# An antibody Fv against a HigA2-like helix-turn-helix domain

This site mixes leucines with acidic and basic side chains on neighbouring helices. A binder has to cover nonpolar surface without stranding the charges beside it, while also meeting a loop and the chain's C-terminus. The target is a HigA2-like helix-turn-helix domain-containing protein from Pseudomonadota, possibly just one domain of it. All structures and binding effects here come from computation, not measurement.

Target: MIEIEEGSKNVYADLGMADAGDMILKAQLVTKIGELIERRKWSKPQVADALDIPQSELSHILCGHFRSMSKAKMLDYLTKLEET

Starting Fv: VH: EVQLQESGPSLVKPSQTLSLTCSVTGDSVSKRLWSWIRKFPGNKLEYMGYINALGGTYYHPSLKSRISITRDTSKNQHYLQLSSVTTEDTATYYCANTARGYWGEGTLVTVSA VL: DIVLTQSPATLSVTPGDSVSLSCRASQSVLEFLHWYQQKSHESPRLLIKYEEYLESGIPSRFSGSGSGTDFTLSINSVETEDFGMYFCQQSMIYPYTFGGGTKLEIK

The predicted pose of the binder on its target:
């Protein structure tokens, strides 16, 4: 299953109202991950390999497509990146 | 089944250097971030610093002039050195990887004349 | 440094009671707040990481809630093995800091 919510138009705006606080926290976590990657000057392949995920999934996360992703998974990614 | 074990002297004299070893089994010292944490009498915990997978270090600002964290990846060990100790450095010292929940058993080090 | 203030300092309860332990941060730590248990003569044991995620092997009677600056560890129906010290710890900004602890003791 690629993403259930990828085909929903305007769902992000509606979900943002209902779970705005949760989405803000996820965005902050993704931003922190992105800043770490930039500071280390890692390429997308290097990051994807370190996280053991497809490059397409990494690109989706960094472009703001993380609605279906759990906070636990994002925090696990941050931990793995911080150790390197 | 990752295990961490601290070792070193339990008694150190003031002005000397405290040296501790953390032996790691079940994981690779070269692949993780490893920290030292101490617990003072009275249950106050202090994060002292780390060494990461690339050999980079971080030290608590209050300790930066006297602390050194190093590693030997061939022995799968990492080390704490704390110089110029005083009685205020008496504590139980732990090696840890806090993000993964790995903690050693801890070793009490007493600084006394 | 981020100061973590735990309350109460001591909590006396009877086995079977349900309790809540508080941790307040001097500034937001987002979700980077963790809970430890430490019994006499033992190392700290990670119970909950990232505010709400229960570590493997920890009984489901433990749960965490909160975010930002206000966090709670809840124990539903305290068992005799649960008595000891509980610490919160933040990993938002180095140096990592710990709360002063809450002692959970038998009434």
């Amino acid at each position: 299953m690629i993403e259930i919510e990828e085909g929903s138009k305007n769902v992000y705006a509606d979900l943002g109202m209902a779970d705005a606080g949760d989405m803000i926290l996820k965005a902050q976590l993704v931003t922190k991950i992105g800043e770490l990657i930039e500071r280390r000057k890692w390429s997308k392949p290097q990051v994807a390999d370190a996280l053991d995920i497809p490059q397409s999934e990494l690109s989706h996360i960094l472009c703001g497509h993380f609605r279906s992703m759990s906070k636990a998974k994002m925090l696990d990614y941050l931990t793995k990146l911080e150790e390197t | 089944e990752v295990q961490l074990q601290e070792s070193g002297p339990s008694l150190v004299k003031p002005s000397q250097t405290l040296s501790l070893t953390c032996s790691v089994t079940g994981d690779s010292v070269s692949k993780r971030l490893w920290s030292w944490i101490r617990k003072f009498p009275g249950n106050k915990l202090e994060y002292m610093g780390y060494i990461n997978a690339l050999g980079g270090t971080y030290y608590h600002p209050s300790l930066k002039s006297r602390i050194s964290i190093t590693r030997d990846t061939s022995k799968n060990q990492h080390y704490l050195q704390l110089s110029s100790v005083t009685t205020e450095d008496t504590a139980t010292y732990y090696c840890a990887n806090t993000a993964r929940g790995y903690w050693g058993e801890g070793t009490l080090v007493t600084v006394s004349a | 440094d981020i100061v973590l203030t735990q309350s109460p300092a001591t909590l006396s309860v009877t086995p079977g009671d349900s309790v809540s332990l508080s941790c307040r941060a001097s500034q937001s730590v987002l979700e980077f707040l963790h809970w430890y248990q430490q019994k006499s003569h033992e190392s700290p044991r990670l119970l909950i990481k990232y505010e709400e995620y229960l570590e493997s092997g920890i009984p489901s009677r433990f749960s965490g809630s909160g975010s930002g600056t206000d966090f709670t560890l809840s124990i539903n129906s305290v068992e005799t093995e649960d008595f000891g010290m509980y610490f919160c710890q933040q990993s938002m900004i180095y140096p990592y800091t710990f709360g002063g602890g809450t002692k959970l003791e038998i009434k």

Binder residues are marked HC (heavy chain) or LC (light chain), and unmarked residues belong to the target. Numbering is sequential along each chain. Each variant is compared with the parent sequence, the best design up to that point.

## The central helices and the C-terminus

The first variant combines HC R32K and LC F32L. The arginine lies against E83, and the phenylalanine against L29, K32 and L78. The predicted hold on the target is neither tighter nor looser. The lysine only grazes E83, while the leucine keeps K32, which LC M92 now also meets. The aromatic ring appears dispensable.

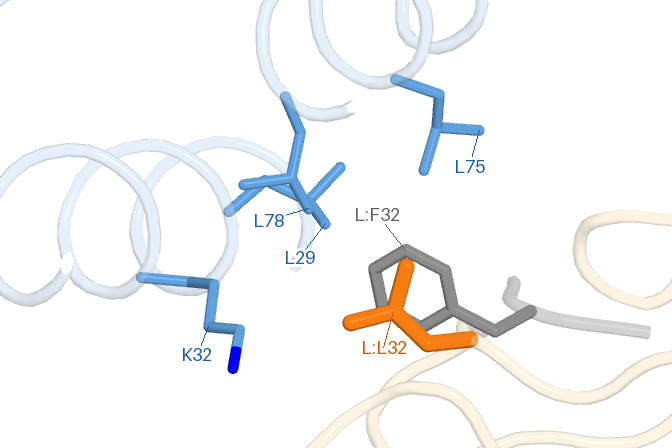
LC F32L near L29, K32, L75 and L78, with the old side chain gray, the new one orange and target residues blue. Throughout, dashed lines are the polar contacts of just the one model drawn; the discussion ignores those that don't recur across predictions.

Next come HC L33N, LC F32R and LC Y50R. HC L33 rests on E83, LC F32 covers L29, K32 and L78, and LC Y50 lies on L75 and hydrogen-bonds to T79. Predicted binding strength shrinks. The variant has no reliable placement, but arginines plausibly suit this leucine-rich surface poorly, especially beside K32.

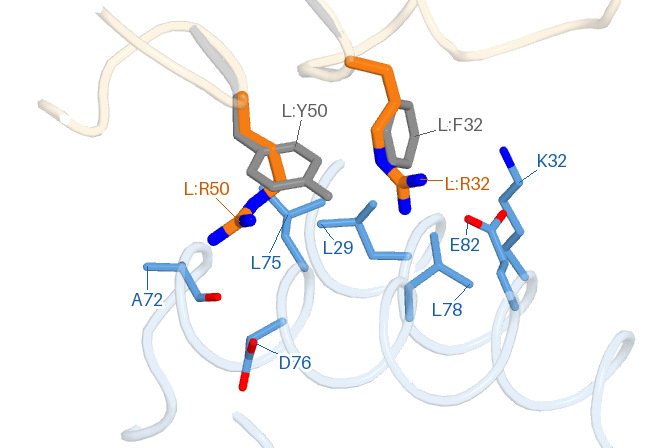
LC F32R and LC Y50R near L29, K32, L75 and L78, with the variant overlaid on the earlier pose.

HC R100L replaces a salt-bridge partner of E83, and LC F32L again removes the ring over L29, K32 and L78. The computed outcome is an improvement, and this becomes the parent sequence. HC L100 rests on E83, and LC L32 on K32 and L78. Backbone hydrogen bonds rearrange, pairing HC L33 with E83 and HC A53 with T84. Since LC F32L appeared in a neutral variant, HC R100L is the likelier contributor, though it is not tested alone.

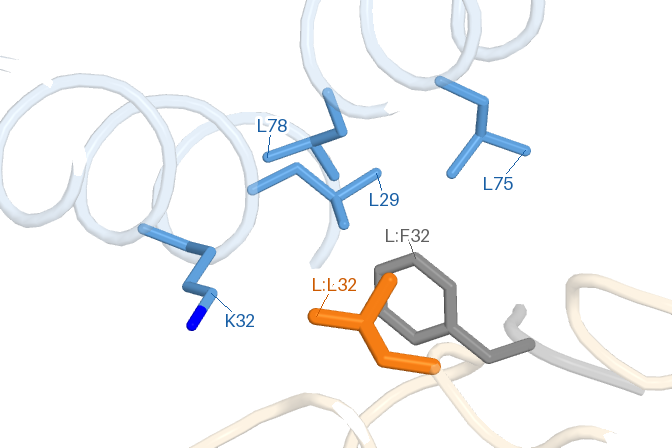
LC F32L near L29, K32, L75 and L78.

HC L100P alters that leucine on E83, and LC I93T a residue that brushes K32. Relative to the parent sequence, they weaken the modelled association. Neither new residue keeps a stable contact. HC R32 loses its salt bridge to E83, HC N97 its hydrogen bond to the E83 backbone, and HC A99 its contact with E82. Proline may distort CDR-H3.

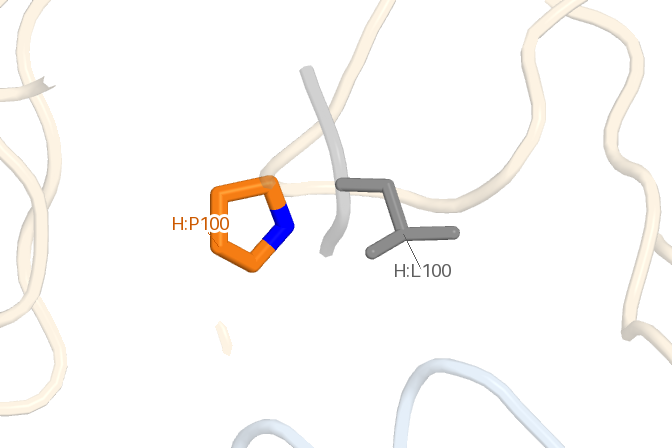
HC L100P, with the old binder overlaid on the new pose and no target residue close enough to draw.

## The edge around R39 and W42

HC L54 sits against W42, and LC S91 makes a backbone hydrogen bond to K32. With HC L54R and LC S91E, the predicted hold is much looser. No dependable pose emerges, so contacts cannot explain the drop. Either long, charged side chain might be hard to accommodate.

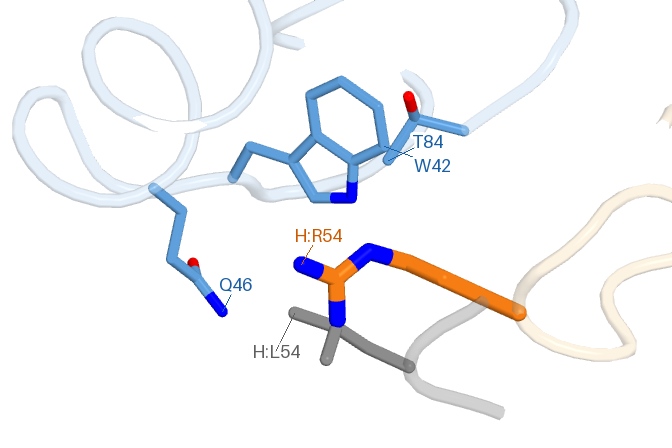
HC L54R near W42, Q46 and T84.

HC L54A and LC S91G trim those same neighbours of W42 and K32. Predicted binding strength persists, and the parent sequence stays. Alanine skims W42 and T84, while glycine preserves the backbone bond. Neither original side chain seems essential.

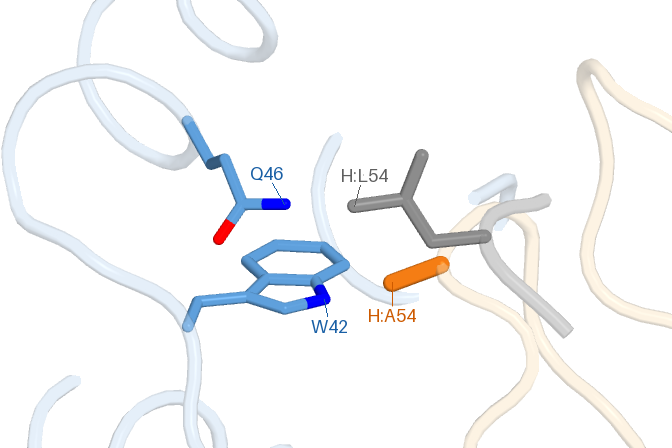
HC L54A near W42 and Q46.

HC R32F replaces the arginine bridging to E83, and HC Y58A a tyrosine in faint contact with R39. The computed outcome is a decline. Phenylalanine only brushes E83 and T84, alanine has no lasting contact, and LC Y94 loses its hydrogen bond to E82. Weaker polar pairing with these glutamates may be responsible.

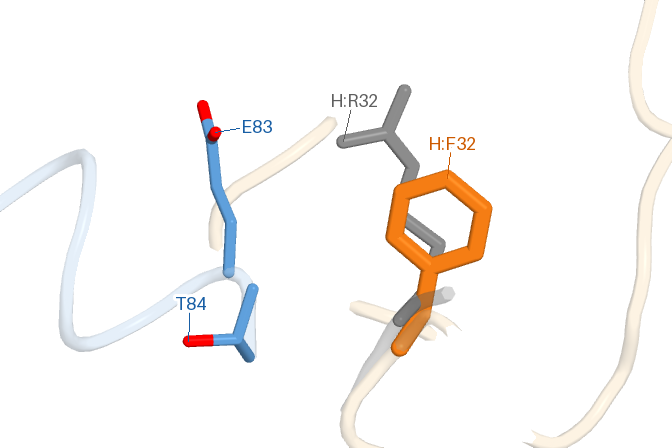
HC R32F near E83 and T84.

## The light-chain faces toward L75 and E82

HC L54I, LC Y50R and LC Y94L come together. HC L54 touches W42, LC Y50 covers L75 and hydrogen-bonds to T79, and LC Y94 lies on R39 and hydrogen-bonds to E82. The changes weaken the modelled association. Each replacement keeps its packing partner, but both tyrosines' hydrogen bonds vanish. So do the HC R32–E83 and LC E52–K71 salt bridges and LC Y53's contact with L75. Packing alone seems insufficient here.

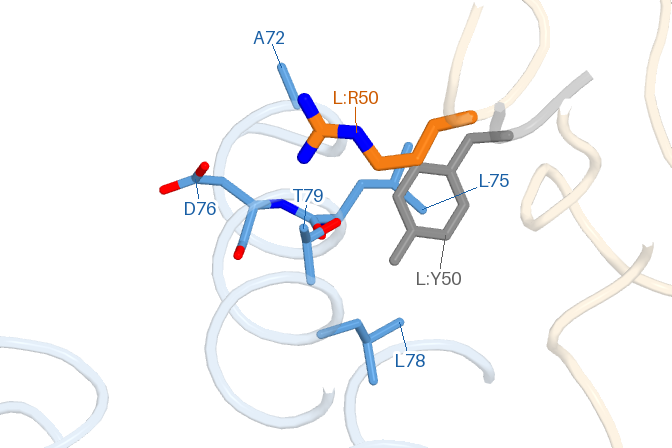
LC Y50R near A72, L75, D76, L78 and T79.

LC L32Y enlarges the residue on K32 and L78, while LC Y50Q removes the ring at L75 and T79. The predicted hold is much looser, and the binder finds no trustworthy position. Phenylalanine fitted at LC 32 initially, so ring size alone is an unlikely cause. A buried hydroxyl or the loss of LC Y50 could be.

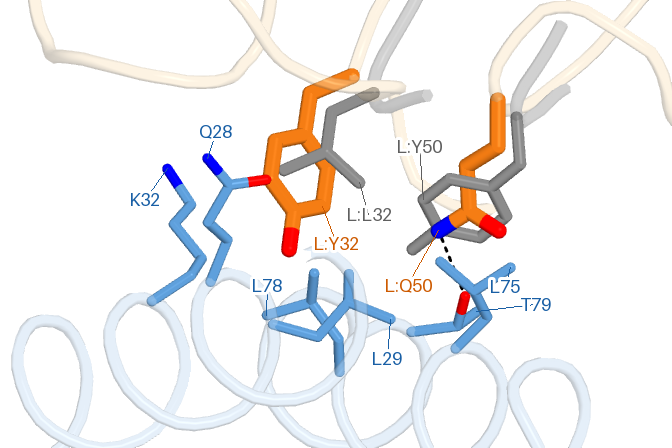
LC L32Y and LC Y50Q near L29, K32, L75, L78 and T79.

HC L54N changes the neighbour of W42, and LC Y94F strips the hydroxyl from the tyrosine at R39 and E82. Predicted binding strength shrinks. Both new residues touch the target only lightly. HC Y50 gains a hydrogen bond to R40 and HC Y58 engages R39, but the HC R32–E83 bridge and LC Y96's contact with E82 disappear. The missing hydroxyl bond to E82 may contribute.

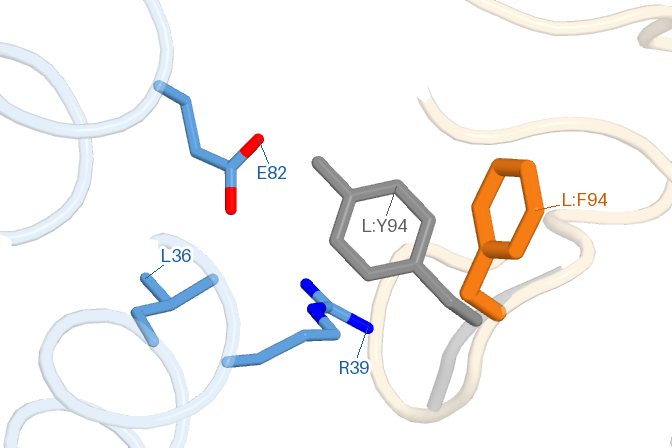
LC Y94F near L36, R39 and E82.

## The L25 patch and the T84 end

HC A53S alters a residue that lies on T84 and pairs with its backbone. With it come LC E31I, replacing a salt-bridge partner of K71, and LC I93D, at the fringe of K32. The computed outcome is an improvement, and all three enter the parent sequence. Serine adds a hydrogen bond to the T84 backbone, isoleucine covers L25, K71 and L75, and aspartate bridges to K32. LC S91's bond to K32 and LC Y96's contact with E82 drop out. Each new side chain suits its surroundings, so the credit cannot be divided.

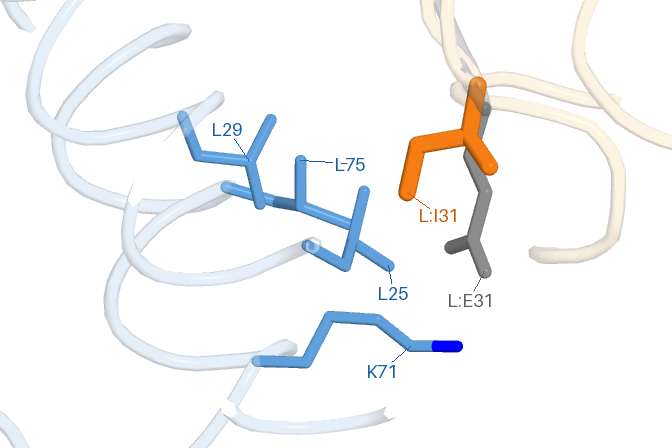
LC E31I near L25, L29, K71 and L75.

HC R32K and HC L54Y replace the residues bridging to E83 and touching W42. They leave the modelled association about the same and are not kept. Lysine contacts E83 without a salt bridge, while tyrosine spans W42 and Q46. The effects may be small or may cancel.

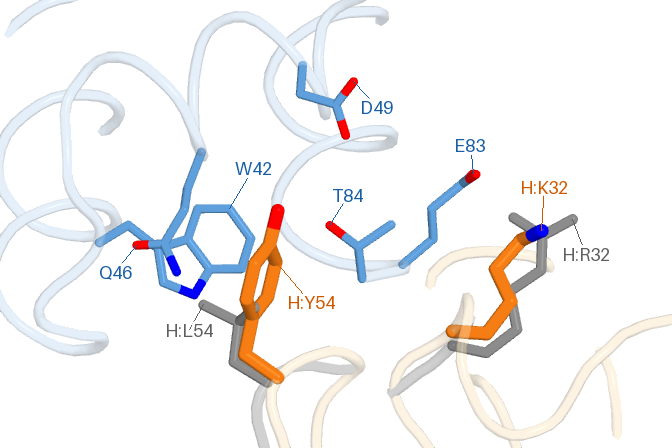
HC L54Y and HC R32K near W42, Q46, E83 and T84.

HC L33M changes a residue that pairs with the E83 backbone and rests on T84, and LC E52T removes a salt bridge to K71. The predicted hold is neither tighter nor looser, so the parent sequence stands. Methionine keeps both interactions, while threonine loses touch with the target. The K71 bridge appears expendable.

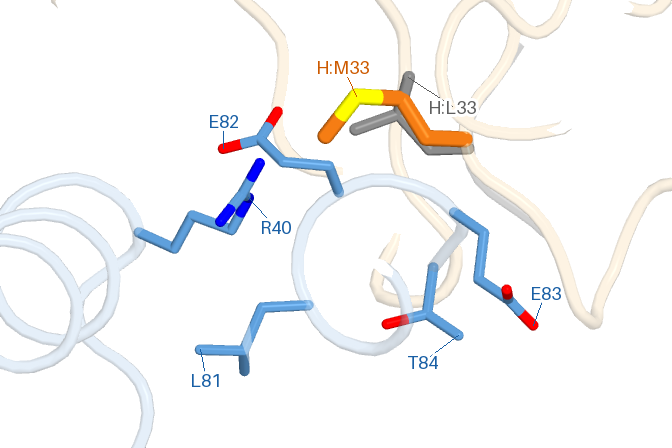
HC L33M near R40, E82, E83 and T84.

LC L30I, LC I31A and LC Y94G alter, respectively, the contacts with Q28, with L25, K71 and L75, and with R39 and E82. Predicted binding strength shrinks. LC I30 retains Q28, but alanine falls short of its patch, glycine hardly reaches R39, and LC K49 loses a hydrogen bond to T79. The two truncations probably leave too much surface uncovered.

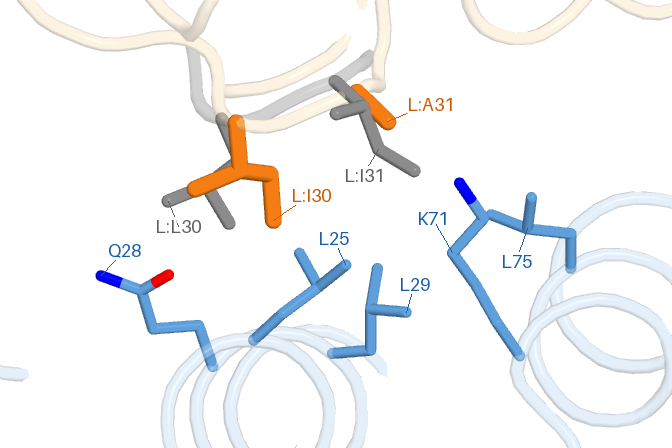
LC I31A and LC L30I near L25, Q28, L29, K71 and L75.

## The stretch from K32 to W42

HC Y50F, HC L54R and LC L30F replace residues that graze R40, touch W42 and rest on Q28, respectively. The computed outcome is a decline. Neither new HC residue holds a contact, and LC F30 lies on K32, E35, L36 and R39 instead. LC Y50 gains L78 and E82, but HC S53 loses its bonds to T84 and LC I31 leaves L75. The binder seems to shift into a poorer fit.

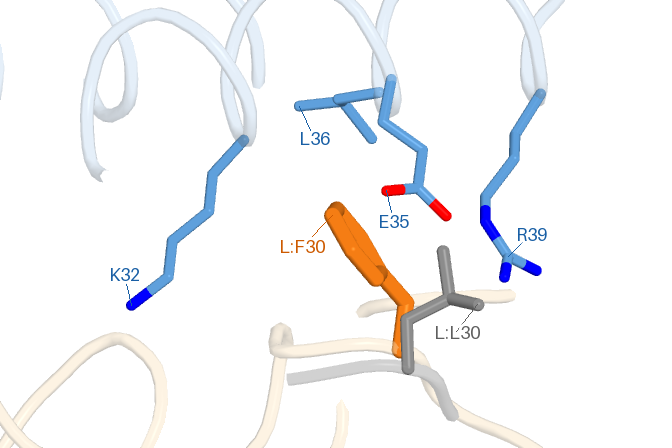
LC L30F near K32, E35, L36 and R39, with the old binder overlaid on the new pose.

HC N52D changes a residue in slight contact with R40, W42 and T84, and LC M92R one whose backbone bonds to K32. Together they strengthen the modelled association and join the parent sequence. Aspartate bridges to R40 and hydrogen-bonds to W42. Arginine keeps the backbone bond and bridges to E35, while HC Y58 meets R39 and LC S91 regains K32. These gains apparently outweigh like charges close together: LC R92 near K32, and LC D93 near E35.

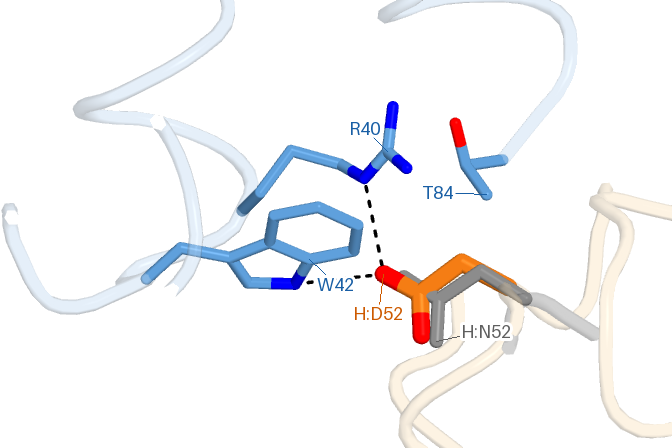
HC N52D near R40, W42 and T84.

HC D52N removes the charge facing R40 and W42, and LC Y53N the ring on L75. The predicted hold is looser. Both asparagines make only glancing contact, and HC Y50 and HC Y58 leave R40 and R39, despite new LC contacts with L29, L78 and R40. This fits a role for the aspartate, though losing the tyrosine may also matter.

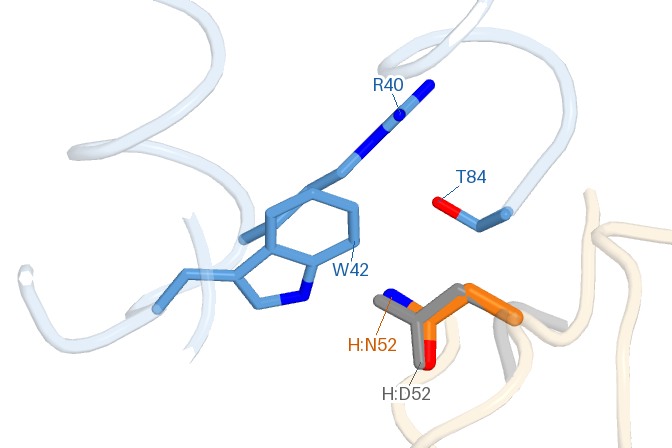
HC D52N near R40, W42 and T84.

## What the target wants

The best design carries HC N52D, A53S and R100L with LC E31I, F32L, M92R and I93D. It is predicted to bind far better than the start, with a confidently modelled interface.

Final Fv: VH: EVQLQESGPSLVKPSQTLSLTCSVTGDSVSKRLWSWIRKFPGNKLEYMGYIDSLGGTYYHPSLKSRISITRDTSKNQHYLQLSSVTTEDTATYYCANTALGYWGEGTLVTVSA VL: DIVLTQSPATLSVTPGDSVSLSCRASQSVLILLHWYQQKSHESPRLLIKYEEYLESGIPSRFSGSGSGTDFTLSINSVETEDFGMYFCQQSRDYPYTFGGGTKLEIK

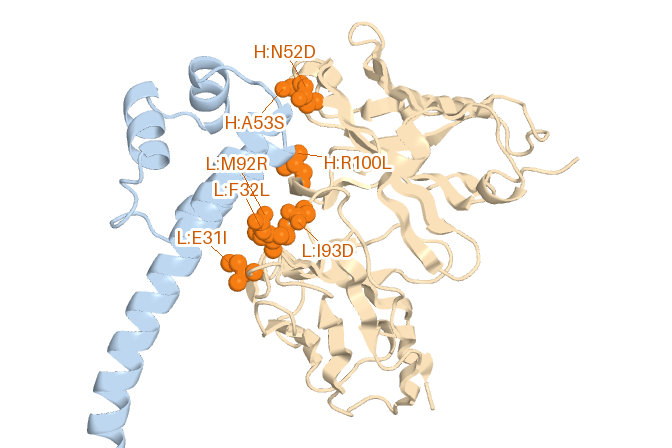
The final complex, with the target pale blue, the binder pale orange and changed side chains as orange spheres.

Because changes come in groups, advice on single positions is inference. The predictions favor nonpolar side chains at LC 31 and LC 32, over L25, L75 and the stems of K71 and K32. They favor tyrosine at LC 50, for L75 and T79, and at LC 94, beside R39, since every variant replacing either does worse. Along the charged stretch, they favor aspartate at HC 52 for R40 and W42, and arginine at LC 92 for E35.

At the C-terminus, the favored arrangement has backbone pairing through HC 33 and HC 53, a serine hydroxyl toward T84, and leucine at HC 100 and a basic residue at HC 32 against E83. HC 54 tolerates alanine or tyrosine, and the K71 salt bridges appear optional. The predictions argue against proline at HC 100, arginine at HC 54, arginine or tyrosine at LC 32, glutamate at LC 91, and truncating LC 31 or LC 94.